# Antibody Fv variants against an ArsR/SmtB family transcription factor

Target, an ArsR/SmtB family transcription factor from Alphaproteobacteria: MRTPNHLVRELEADARAAADLLRVLANEHRLLVLCALRTGELSVGQLAERVGLSQSALSQHLARLRSDRIVSTRRQGQTIFYGIADPDALSLVEALAGVMQRRREGR

Starting Fv, with VH and VL each numbered sequentially: VH: EVQLQQSGVELVRAGSSVKMSCKASGYTFTDYVMNWVKQRPGQGLEWIGYNDPQRDTTAYNEKFKGKTTLTVDKSSSTAYMQLRSLTSEDSAVYFCARSNSPDMVGAFGYWGQGTTLTVSS VL: DIQMTQIPSSLSASLGDRVSISCRASQDVSKFFNWYQQKPDGTIKLLIYFASNLQSGVPSRFSGSGSGTDYSLTISNLEQEDIATYFCQQFYRKPRTFGGGTKLEIK

Structure prediction before any mutation:
């Protein structure tokens, strides 16, 4: 049996970095952005539509995600596409989706 | 123009240490992650680790932890790799490689020319 | 560590040919996956990032595809300058790992 104490001691050593990652993800709109990007790149317009924000309001969240390297951009012509750049962020979103599904089902 | 100029060929004795450099120019040094990669003759590539000068962090492939020390000098835009307790297994070409963009750090968009290290007994 | 298996290890083809190189990861890497070219003089450059995005300055005869564990690099209309060794790389999980390489020769 894998002991949980090994993983907990490692997380304790990484607590600042883990908290910083969680702070970036602790926002409804940023979570919705990442959910939308799970399956591929989207333009700012497509993201704005899916998240339900103006493009200007969305740009603030995208800037935060970019500065922490959670997402990256690719330019194609005059269009900028966003995609998930951090596999750990992708993994956390997938894990959170699973947790939320279990919470719904236990009700 | 992004350029990564690596230090010259190293011929060293087993048991000693060596420190090689990677001088960066043509971009803002602190905005990008600098990786190091080992290639033994006729073999594939092995990732050693990186420095992230923006966050002042370093990561190592566990295989190279204890063998290598990766540092940066922001004022000279130079990355360094020190190898200790050299053996013939350390004979290889060593590359520095910069991340493709500030936010795309897992792809190595720009590479130095490589430094050849030969460890003699 | 995630093992990356490249097939074939070497390949000989004629100018103008279309060739494909395969790379299989030992686990799902979710398109966190790149291709590199190493010329005979030892110089290395990035060709494809995030499985299918063409790096700036790379000829369009190079393309990448794949998902999950299975990825491929396709080179159409082979040219003399394409003589090189090609490496796949995953960045889904640390350590970053590379395939063993595919040496391409042109008759």
């Amino acid at each position: 049996m894998r002991t949980p104490n090994h993983l907990v001691r490692e997380l304790e050593a990484d607590a600042r970095a883990a908290a910083d990652l969680l702070r970036v993800l602790a926002n409804e709109h940023r979570l919705l952005v990442l959910c939308a990007l799970r399956t591929g790149e989207l333009s700012v317009g497509q993201l704005a539509e899916r998240v339900g924000l103006s493009q200007s309001a969305l740009s603030q969240h995208l800037a935060r995600l970019r500065s922490d390297r959670i997402v990256s951009t690719r330019r194609q012509g005059q269009t900028i596409f966003y995609g998930i750049a951090d596999p750990d962020a992708l993994s956390l979103v997938e894990a959170l989706a699973g947790v939320m599904q279990r919470r719904r089902e236990g009700r | 123009e992004v350029q990564l100029q690596q230090s010259g060929v190293e011929l060293v004795r087993a048991g000693s240490s060596v420190k090689m450099s990677c001088k960066a120019s043509g971009y803002t040094f602190t905005d990008y992650v600098m990786n190091w990669v080992k290639q033994r003759p006729g073999q594939g590539l092995e990732w050693i680790g990186y420095n992230d000068p923006q966050r002042d962090t370093t990561a190592y492939n566990e295989k190279f932890k204890g063998k290598t020390t990766l540092t940066v000098d922001k004022s000279s835009s130079t990355a360094y790799m020190q190898l200790r307790s050299l053996t013939s297994e350390d004979s290889a070409v060593y590359f520095c490689a910069r991340s493709n963009s500030p936010d795309m750090v897992g792809a190595f968009g720009y590479w130095g020319q490589g430094t050849t290290l030969t460890v003699s007994s | 560590d995630i093992q990356m298996t490249q097939i074939p290890s070497s390949l000989s083809a004629s100018l103008g040919d279309r060739v494909s190189i395969s790379c299989r990861a030992s686990q799902d890497v979710s398109k966190f996956f790149n291709w590199y070219q190493q010329k005979p003089d030892g110089t290395i450059k990035l060709l494809i990032y995030f499985a299918s995005n063409l790096q700036s300055g790379v000829p369009s005869r190079f393309s990448g595809s794949g998902s999950g564990t299975d990825y491929s690099l396709t080179i159409s209309n082979l040219e003399q300058e394409d003589i090189a060794t090609y490496f796949c790389q995953q960045f889904y999980r640390k350590p970053r790992t590379f395939g063993g390489g595919t040496k391409l020769e042109i008759k």

All structures and changes in binding described here were computed, not measured.

## 1. VH Val33Lys and VL Phe50Ala

VH Val33, in CDR-H1, grazed target Arg69, and VL Phe50, in CDR-L2, grazed target Ile84. The variant with Val33Lys and Phe50Ala was predicted to bind far worse than the starting design. It could not be placed reliably on the target. A long, charged lysine may have fitted poorly beside the arginine, or the lost aromatic ring may have mattered, but the two effects were not separated.

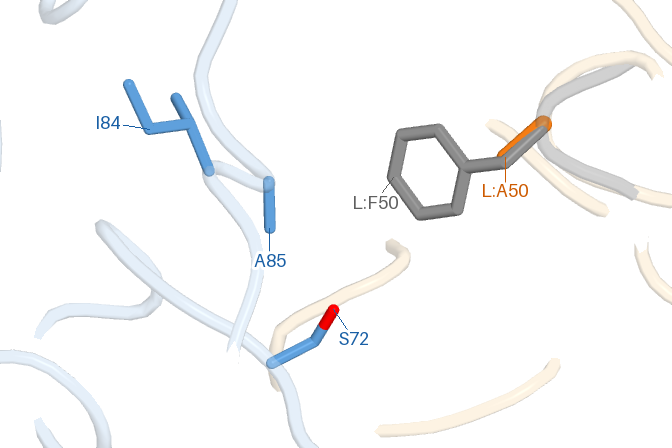
VL Phe50Ala overlaid on the earlier design's pose, with the old side chain in gray, the new one in orange, and target Ser72, Ile84 and Ala85 in blue. Each close-up shows one of several predicted models, with close polar atoms joined by dashes; the text goes by what most predictions agree on, which may be fewer bonds.

## 2. VH Asp31Glu

VH Asp31, in CDR-H1, made only marginal contact with target Arg69. For the Asp31Glu variant, the predicted strength of binding stayed about level, and the starting design was kept. The glutamate held no steady contact with the target, which suggested that a slightly longer acid had little to offer at this peripheral position.

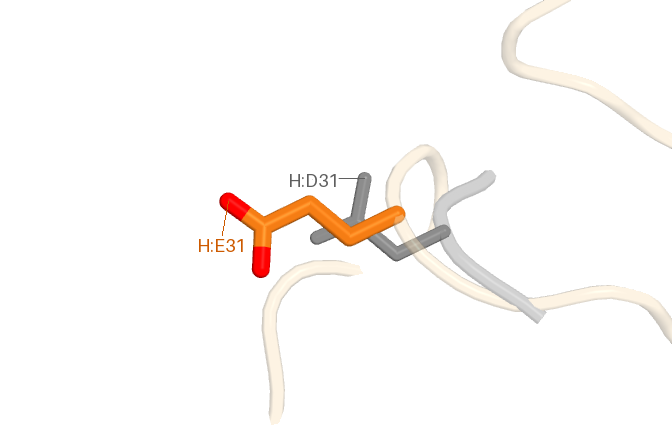
VH Asp31Glu, with no target residue near enough to be drawn.

## 3. VH Val105Gln and VL Phe32Met

VH Val105, in CDR-H3, rested against target Arg69. VL Phe32, in CDR-L1, covered target Ile84, Ala85, Asp86, Pro87 and Leu90. After Val105Gln and Phe32Met, the predicted affinity was far lower, and no dependable binding pose emerged. Both substitutions put flexible side chains in place of compact or rigid hydrophobic ones, so either could have loosened the fit.

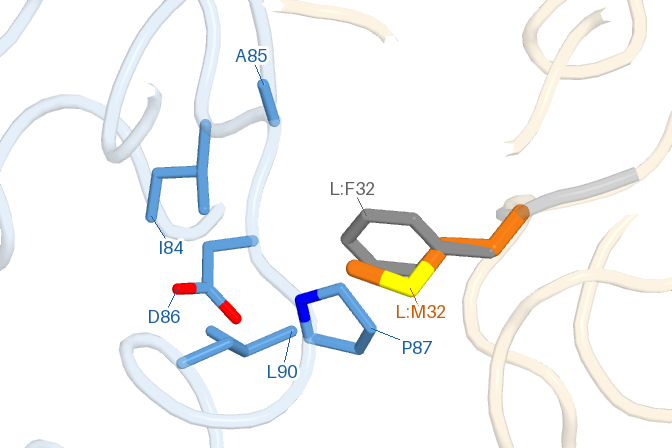
VL Phe32Met overlaid on the earlier design's pose, with target Ile84, Ala85, Asp86, Pro87 and Leu90.

## 4. VL Phe91Asp

VL Phe91, in CDR-L3, lightly brushed target Ala85 and Pro87. Phe91Asp amounted to a major downgrade in predicted binding, leaving the arrangement of the complex uncertain. Such light contacts did not explain so large a loss. The ring may have supported the neighboring binder loops, a job that a small, charged residue would do poorly.

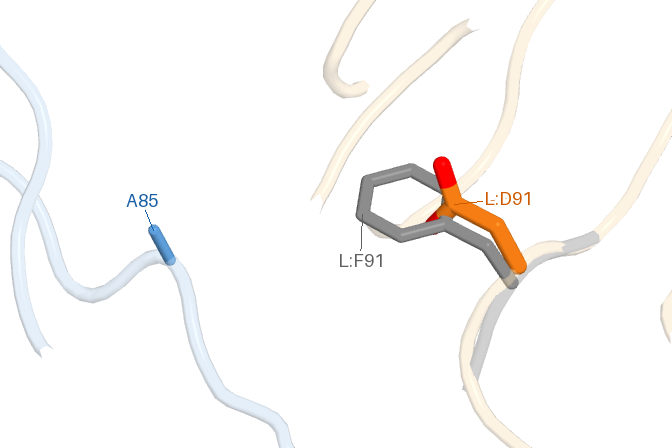
VL Phe91Asp beside target Ala85.

## 5. VL Phe32Leu

This variant changed only VL Phe32, whose ring lay across target residues Ile84 to Pro87 and Leu90. The Phe32Leu variant was expected to bind far worse, and its position on the target was unresolved. Leucine kept the hydrophobic character, so the patch probably needed the broad, flat face of a ring as well.

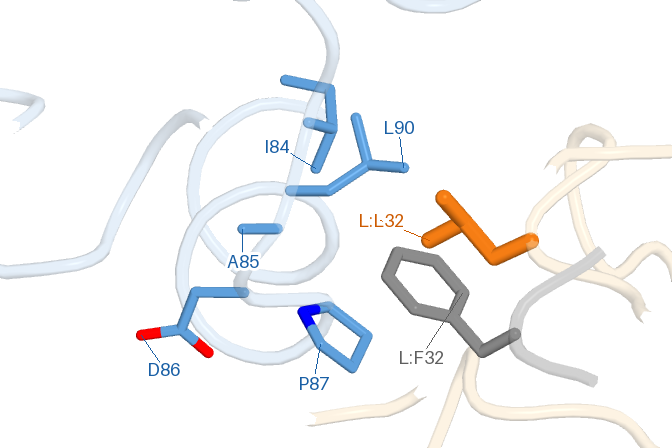
VL Phe32Leu with target Ile84, Ala85, Asp86, Pro87 and Leu90.

## 6. VH Asp52Gly

VH Asp52, in CDR-H2, formed a salt bridge with Arg69, on a loop of the target. For the Asp52Gly variant, the computed strength of binding fell sharply, and no trustworthy pose remained. Glycine removed the carboxylate that paired with the arginine, likely costing the interface an anchor. It may also have made the CDR more flexible.

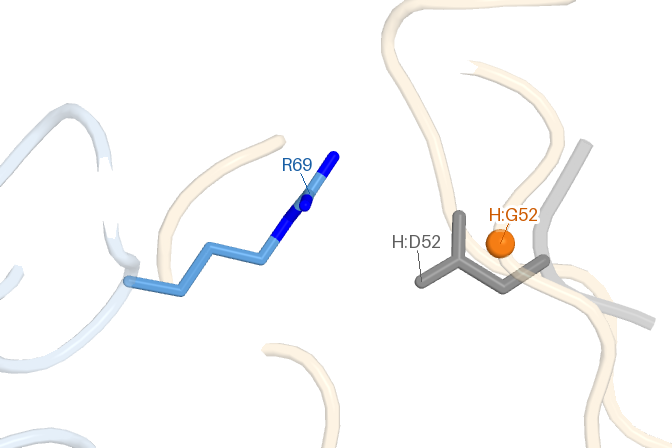
VH Asp52Gly near target Arg69.

## 7. VH Pro102Val

VH Pro102, in CDR-H3, made a backbone hydrogen bond to target Arg69. After Pro102Val, the predicted affinity was about the same, and the starting design remained the best design so far. Valine kept the hydrogen bond, presumably because a main-chain contact depended little on the side chain attached.

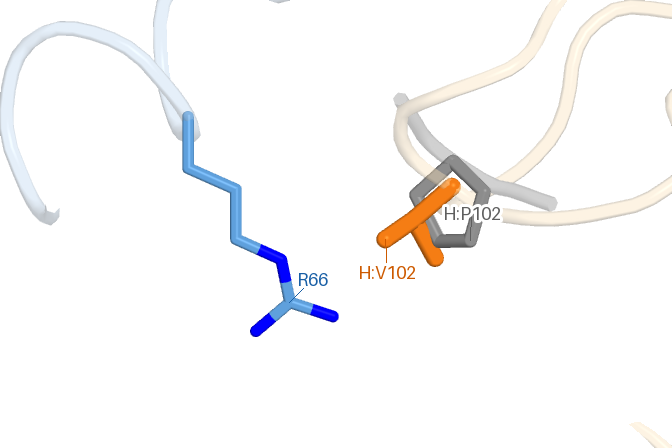
VH Pro102Val near target Arg66.

## 8. VH Pro102Leu

VH Pro102, with its backbone bond to target Arg69, was next replaced by a larger hydrophobic residue. Pro102Leu came out as roughly neutral for predicted binding and was not adopted. The backbone bond survived again, and leucine added no contact. The loop apparently did not need proline's rigidity to present its main chain to the target.

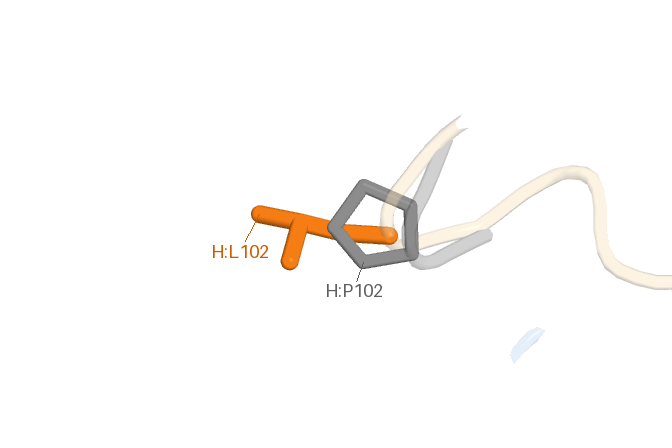
VH Pro102Leu, with no target residue within drawing range.

## 9. VH Asp52Tyr and VL Tyr92Phe

VH Asp52 supplied the salt bridge to target Arg69, while VL Tyr92, in CDR-L3, leaned on target Pro87. The variant with Asp52Tyr and Tyr92Phe was predicted to bind far worse and had no well-defined pose. Losing the acid was the likelier cause, given the result with VH Asp52Gly, though removal of the tyrosine hydroxyl was not tested alone.

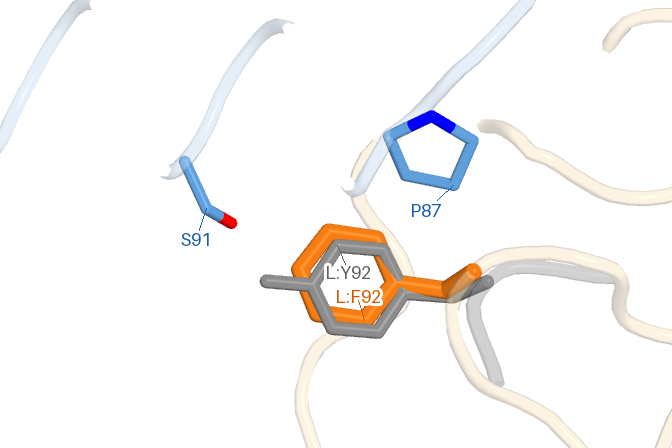
VL Tyr92Phe with target Pro87 and Ser91.

## 10. VL Phe91Ala

VL Phe91, in slight contact with target Ala85 and Pro87, was trimmed to alanine. For the Phe91Ala variant, the modelled strength of binding dropped steeply, and the complex could not be modelled with confidence. Alanine carried no charge yet fared much as aspartate had, which pointed to the missing ring as the shared problem.

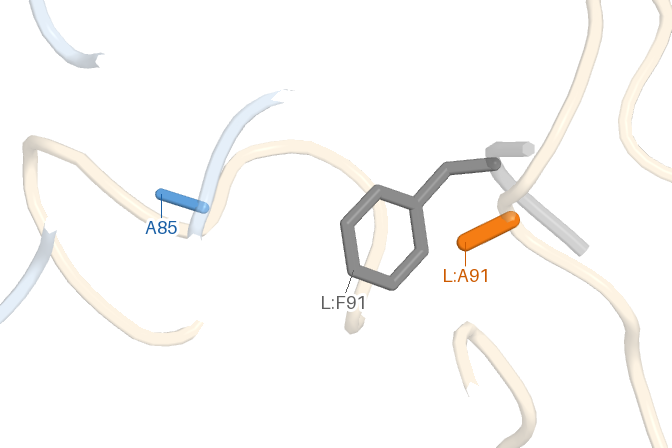
VL Phe91Ala beside target Ala85.

## 11. VH Met104Asn

VH Met104, in CDR-H3, lay against Ser72, on a strand of the target. After Met104Asn, the predicted affinity was higher, and this variant became the best design so far. Asparagine only skimmed the serine, so the gain did not come from more contact at this position. A shorter, neutral, polar side chain may have sat more comfortably against the polar surface.

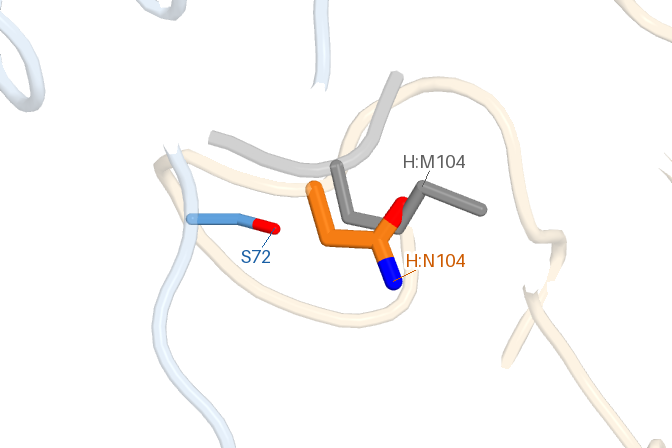
VH Met104Asn beside target Ser72.

## 12. VH Asp103Glu and VL Phe32Leu

In the best design so far, VH Asp103 of CDR-H3 formed a salt bridge with target Arg66 and lay against target Ser72. VL Phe32 still covered the target patch from Ile84 to Leu90. Together, Asp103Glu and Phe32Leu were a severe downgrade in predicted binding, with no reliable pose. Phe32Leu alone had been similarly damaging in the starting design, so little could be concluded about the longer acid.

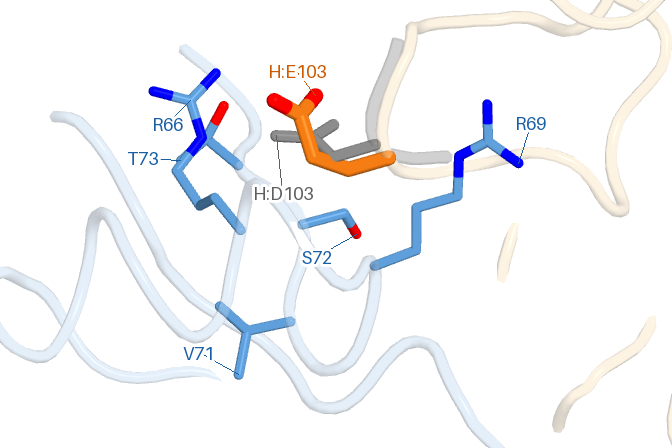
VH Asp103Glu overlaid on the earlier design's pose, with target Arg66, Arg69, Val71, Ser72 and Thr73.

## 13. VH Val33Glu

VH Val33 was just within reach of target Arg69. The Val33Glu variant was predicted to bind worse than the best design so far. The glutamate did form a salt bridge with Arg69, so the new contact did not account for the outcome. The arginine already had a partner in VH Asp52, and desolvating a second acid nearby may have cost more than the bridge returned.

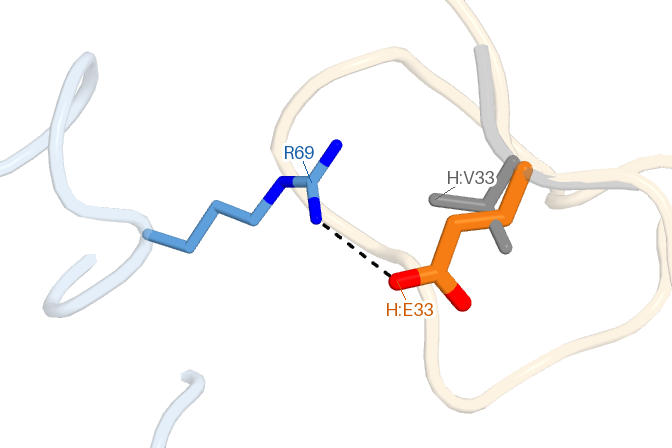
VH Val33Glu with target Arg69.

## 14. VH Asp31Glu and VH Asn100Gly

Neither VH Asp31, in CDR-H1, nor VH Asn100, in CDR-H3, kept a steady contact with the target. For the variant with Asp31Glu and Asn100Gly, the predicted strength of binding shrank greatly, and the pose became uncertain. Lost target contacts could not explain this. Because Asp31Glu had been about neutral in the starting design, suspicion fell on the glycine, which may have unsettled CDR-H3, though it was not tested alone.

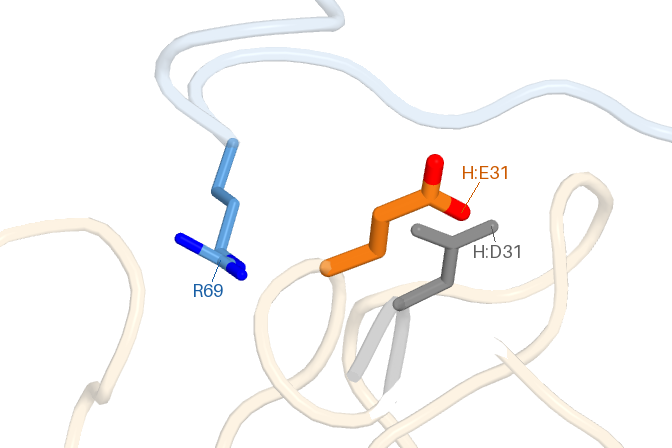
VH Asp31Glu near target Arg69.

## 15. VL Ser30Arg

VL Ser30, in CDR-L1, had only glancing contact with target Leu90. After Ser30Arg, the computed affinity was higher, and the substitution joined VH Met104Asn in the best design so far. The arginine lay along Leu90 and formed a salt bridge with target Glu94, while VL Arg93 gained a hydrogen bond to target Ser91. Arginine probably suited this helix because its aliphatic stem could cover the leucine while its charged tip reached the acid.

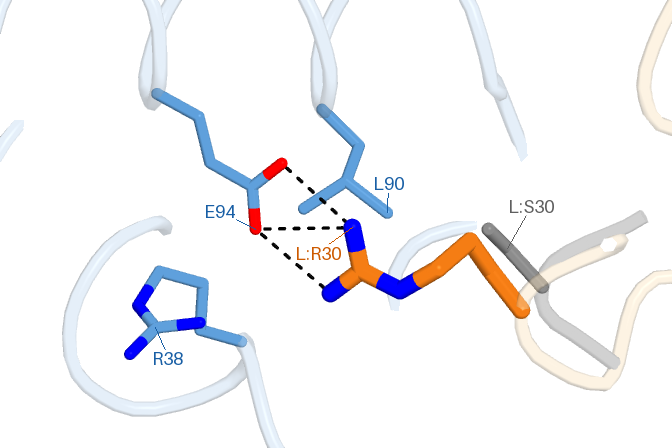
VL Ser30Arg with target Arg38, Leu90 and Glu94.

## 16. VH Pro102Arg and VL Tyr92Asn

VH Pro102 made its backbone bond to target Arg69. VL Tyr92 rested on target Pro87 and by now also hydrogen-bonded to target Ser91. Pro102Arg with Tyr92Asn was an upgrade in predicted binding, and both were carried forward.

VH Arg102 kept the backbone bond, and VL Asn92 only brushed Pro87. Nearby, VL Arg30 gained hydrogen bonds to Ser91 and the backbone of Pro87, and VL Phe91 settled against that proline. VL Arg93 lost its bond to Ser91 and a salt bridge with target Asp88. The smaller asparagine may have let its neighbors approach the helix, but neither substitution could be credited alone.

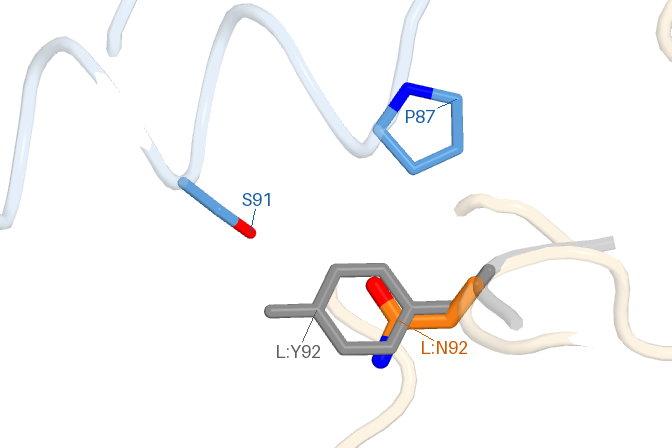
VL Tyr92Asn with target Pro87 and Ser91.

## 17. VL Asn53Tyr

VL Asn53, in CDR-L2, hydrogen-bonded to target Glu41 and Arg74 and also lay against the arginine. The Asn53Tyr variant was predicted to bind about equally well and was not adopted. Tyrosine kept the bond to Glu41 and pressed against both residues but lost the bond to Arg74. The added surface contact may have roughly offset the missing hydrogen bond.

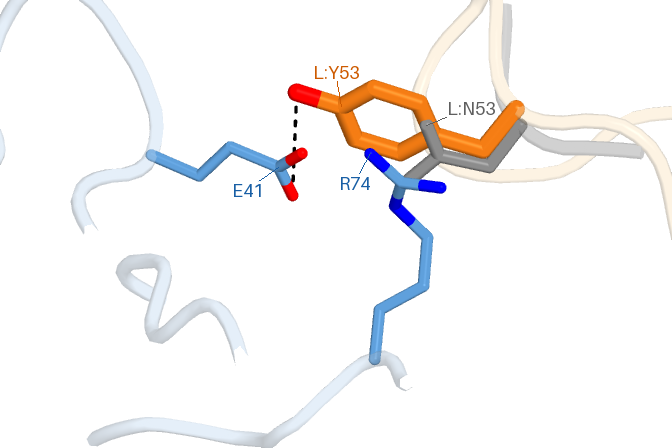
VL Asn53Tyr with target Glu41 and Arg74.

## 18. VH Asn104Glu

VH Asn104 made only light contact with target Ser72. For the Asn104Glu variant, the predicted strength of binding declined, so asparagine stayed. Glutamate lay more fully against Ser72, while VL Asn53 lost its hydrogen bond to target Glu41. As with methionine, closer contact with the serine went with a poorer prediction, suggesting that longer side chains crowded this spot. The added charge beside VH Asp103 may also have hurt.

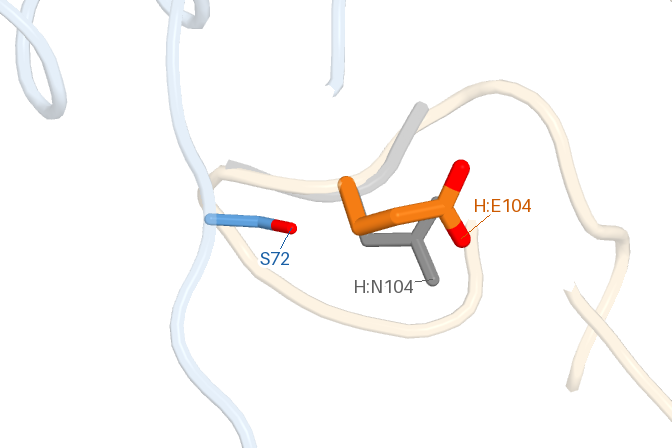
VH Asn104Glu beside target Ser72.

## The best design and what the target favored

The best design overall was variant 16, carrying VH Pro102Arg, VH Met104Asn, VL Ser30Arg and VL Tyr92Asn. It was predicted to bind far better than the starting design, with a confidently modelled interface.

Final Fv: VH: EVQLQQSGVELVRAGSSVKMSCKASGYTFTDYVMNWVKQRPGQGLEWIGYNDPQRDTTAYNEKFKGKTTLTVDKSSSTAYMQLRSLTSEDSAVYFCARSNSRDNVGAFGYWGQGTTLTVSS VL: DIQMTQIPSSLSASLGDRVSISCRASQDVRKFFNWYQQKPDGTIKLLIYFASNLQSGVPSRFSGSGSGTDYSLTISNLEQEDIATYFCQQFNRKPRTFGGGTKLEIK

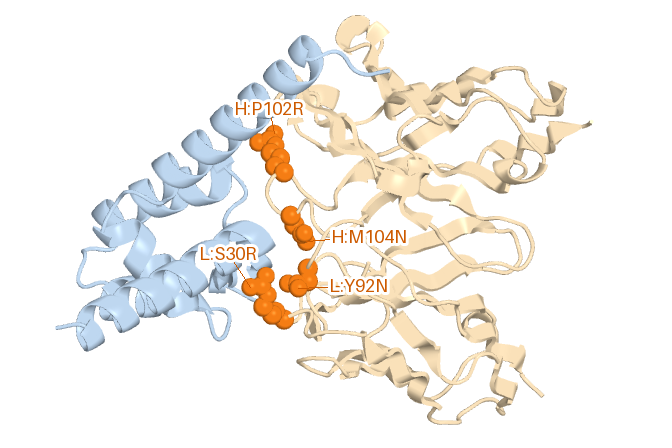
The whole final complex, with the target in pale blue, the binder in pale orange, and side chains that differ from the start as orange spheres.

Around target Arg69, the predictions favored an acid at VH 52, accompanied by a hydrogen bond from VH Gln54 and packing from VH Val105. VH Arg55 also lay against Arg69 despite their like charges, but was never varied. VH 102 bonded through its backbone and accepted varied side chains. Beside target Ser72, where VH Asp103 made contact, a short, neutral, polar residue did best at VH 104.

Across the target surface from Ile84 to Leu90, the predictions favored phenylalanine at VL 32 and VL 91, with VL Phe50 also resting on Ala85. They favored a long, basic side chain at VL 30, where arginine reached target Pro87, Leu90, Ser91 and Glu94. At target Glu41 and Arg74, asparagine and tyrosine served about equally at VL 53, and framework residue VL Tyr49 added contact with Arg74.

The predictions argued against removing the acid at VH 52, replacing the rings at VL 32 or VL 91, and putting glutamate at VH 33 or VH 104. Lysine at VH 33, glycine at VH 100, glutamine at VH 105 and alanine at VL 50 also warranted caution, although each appeared only alongside another substitution.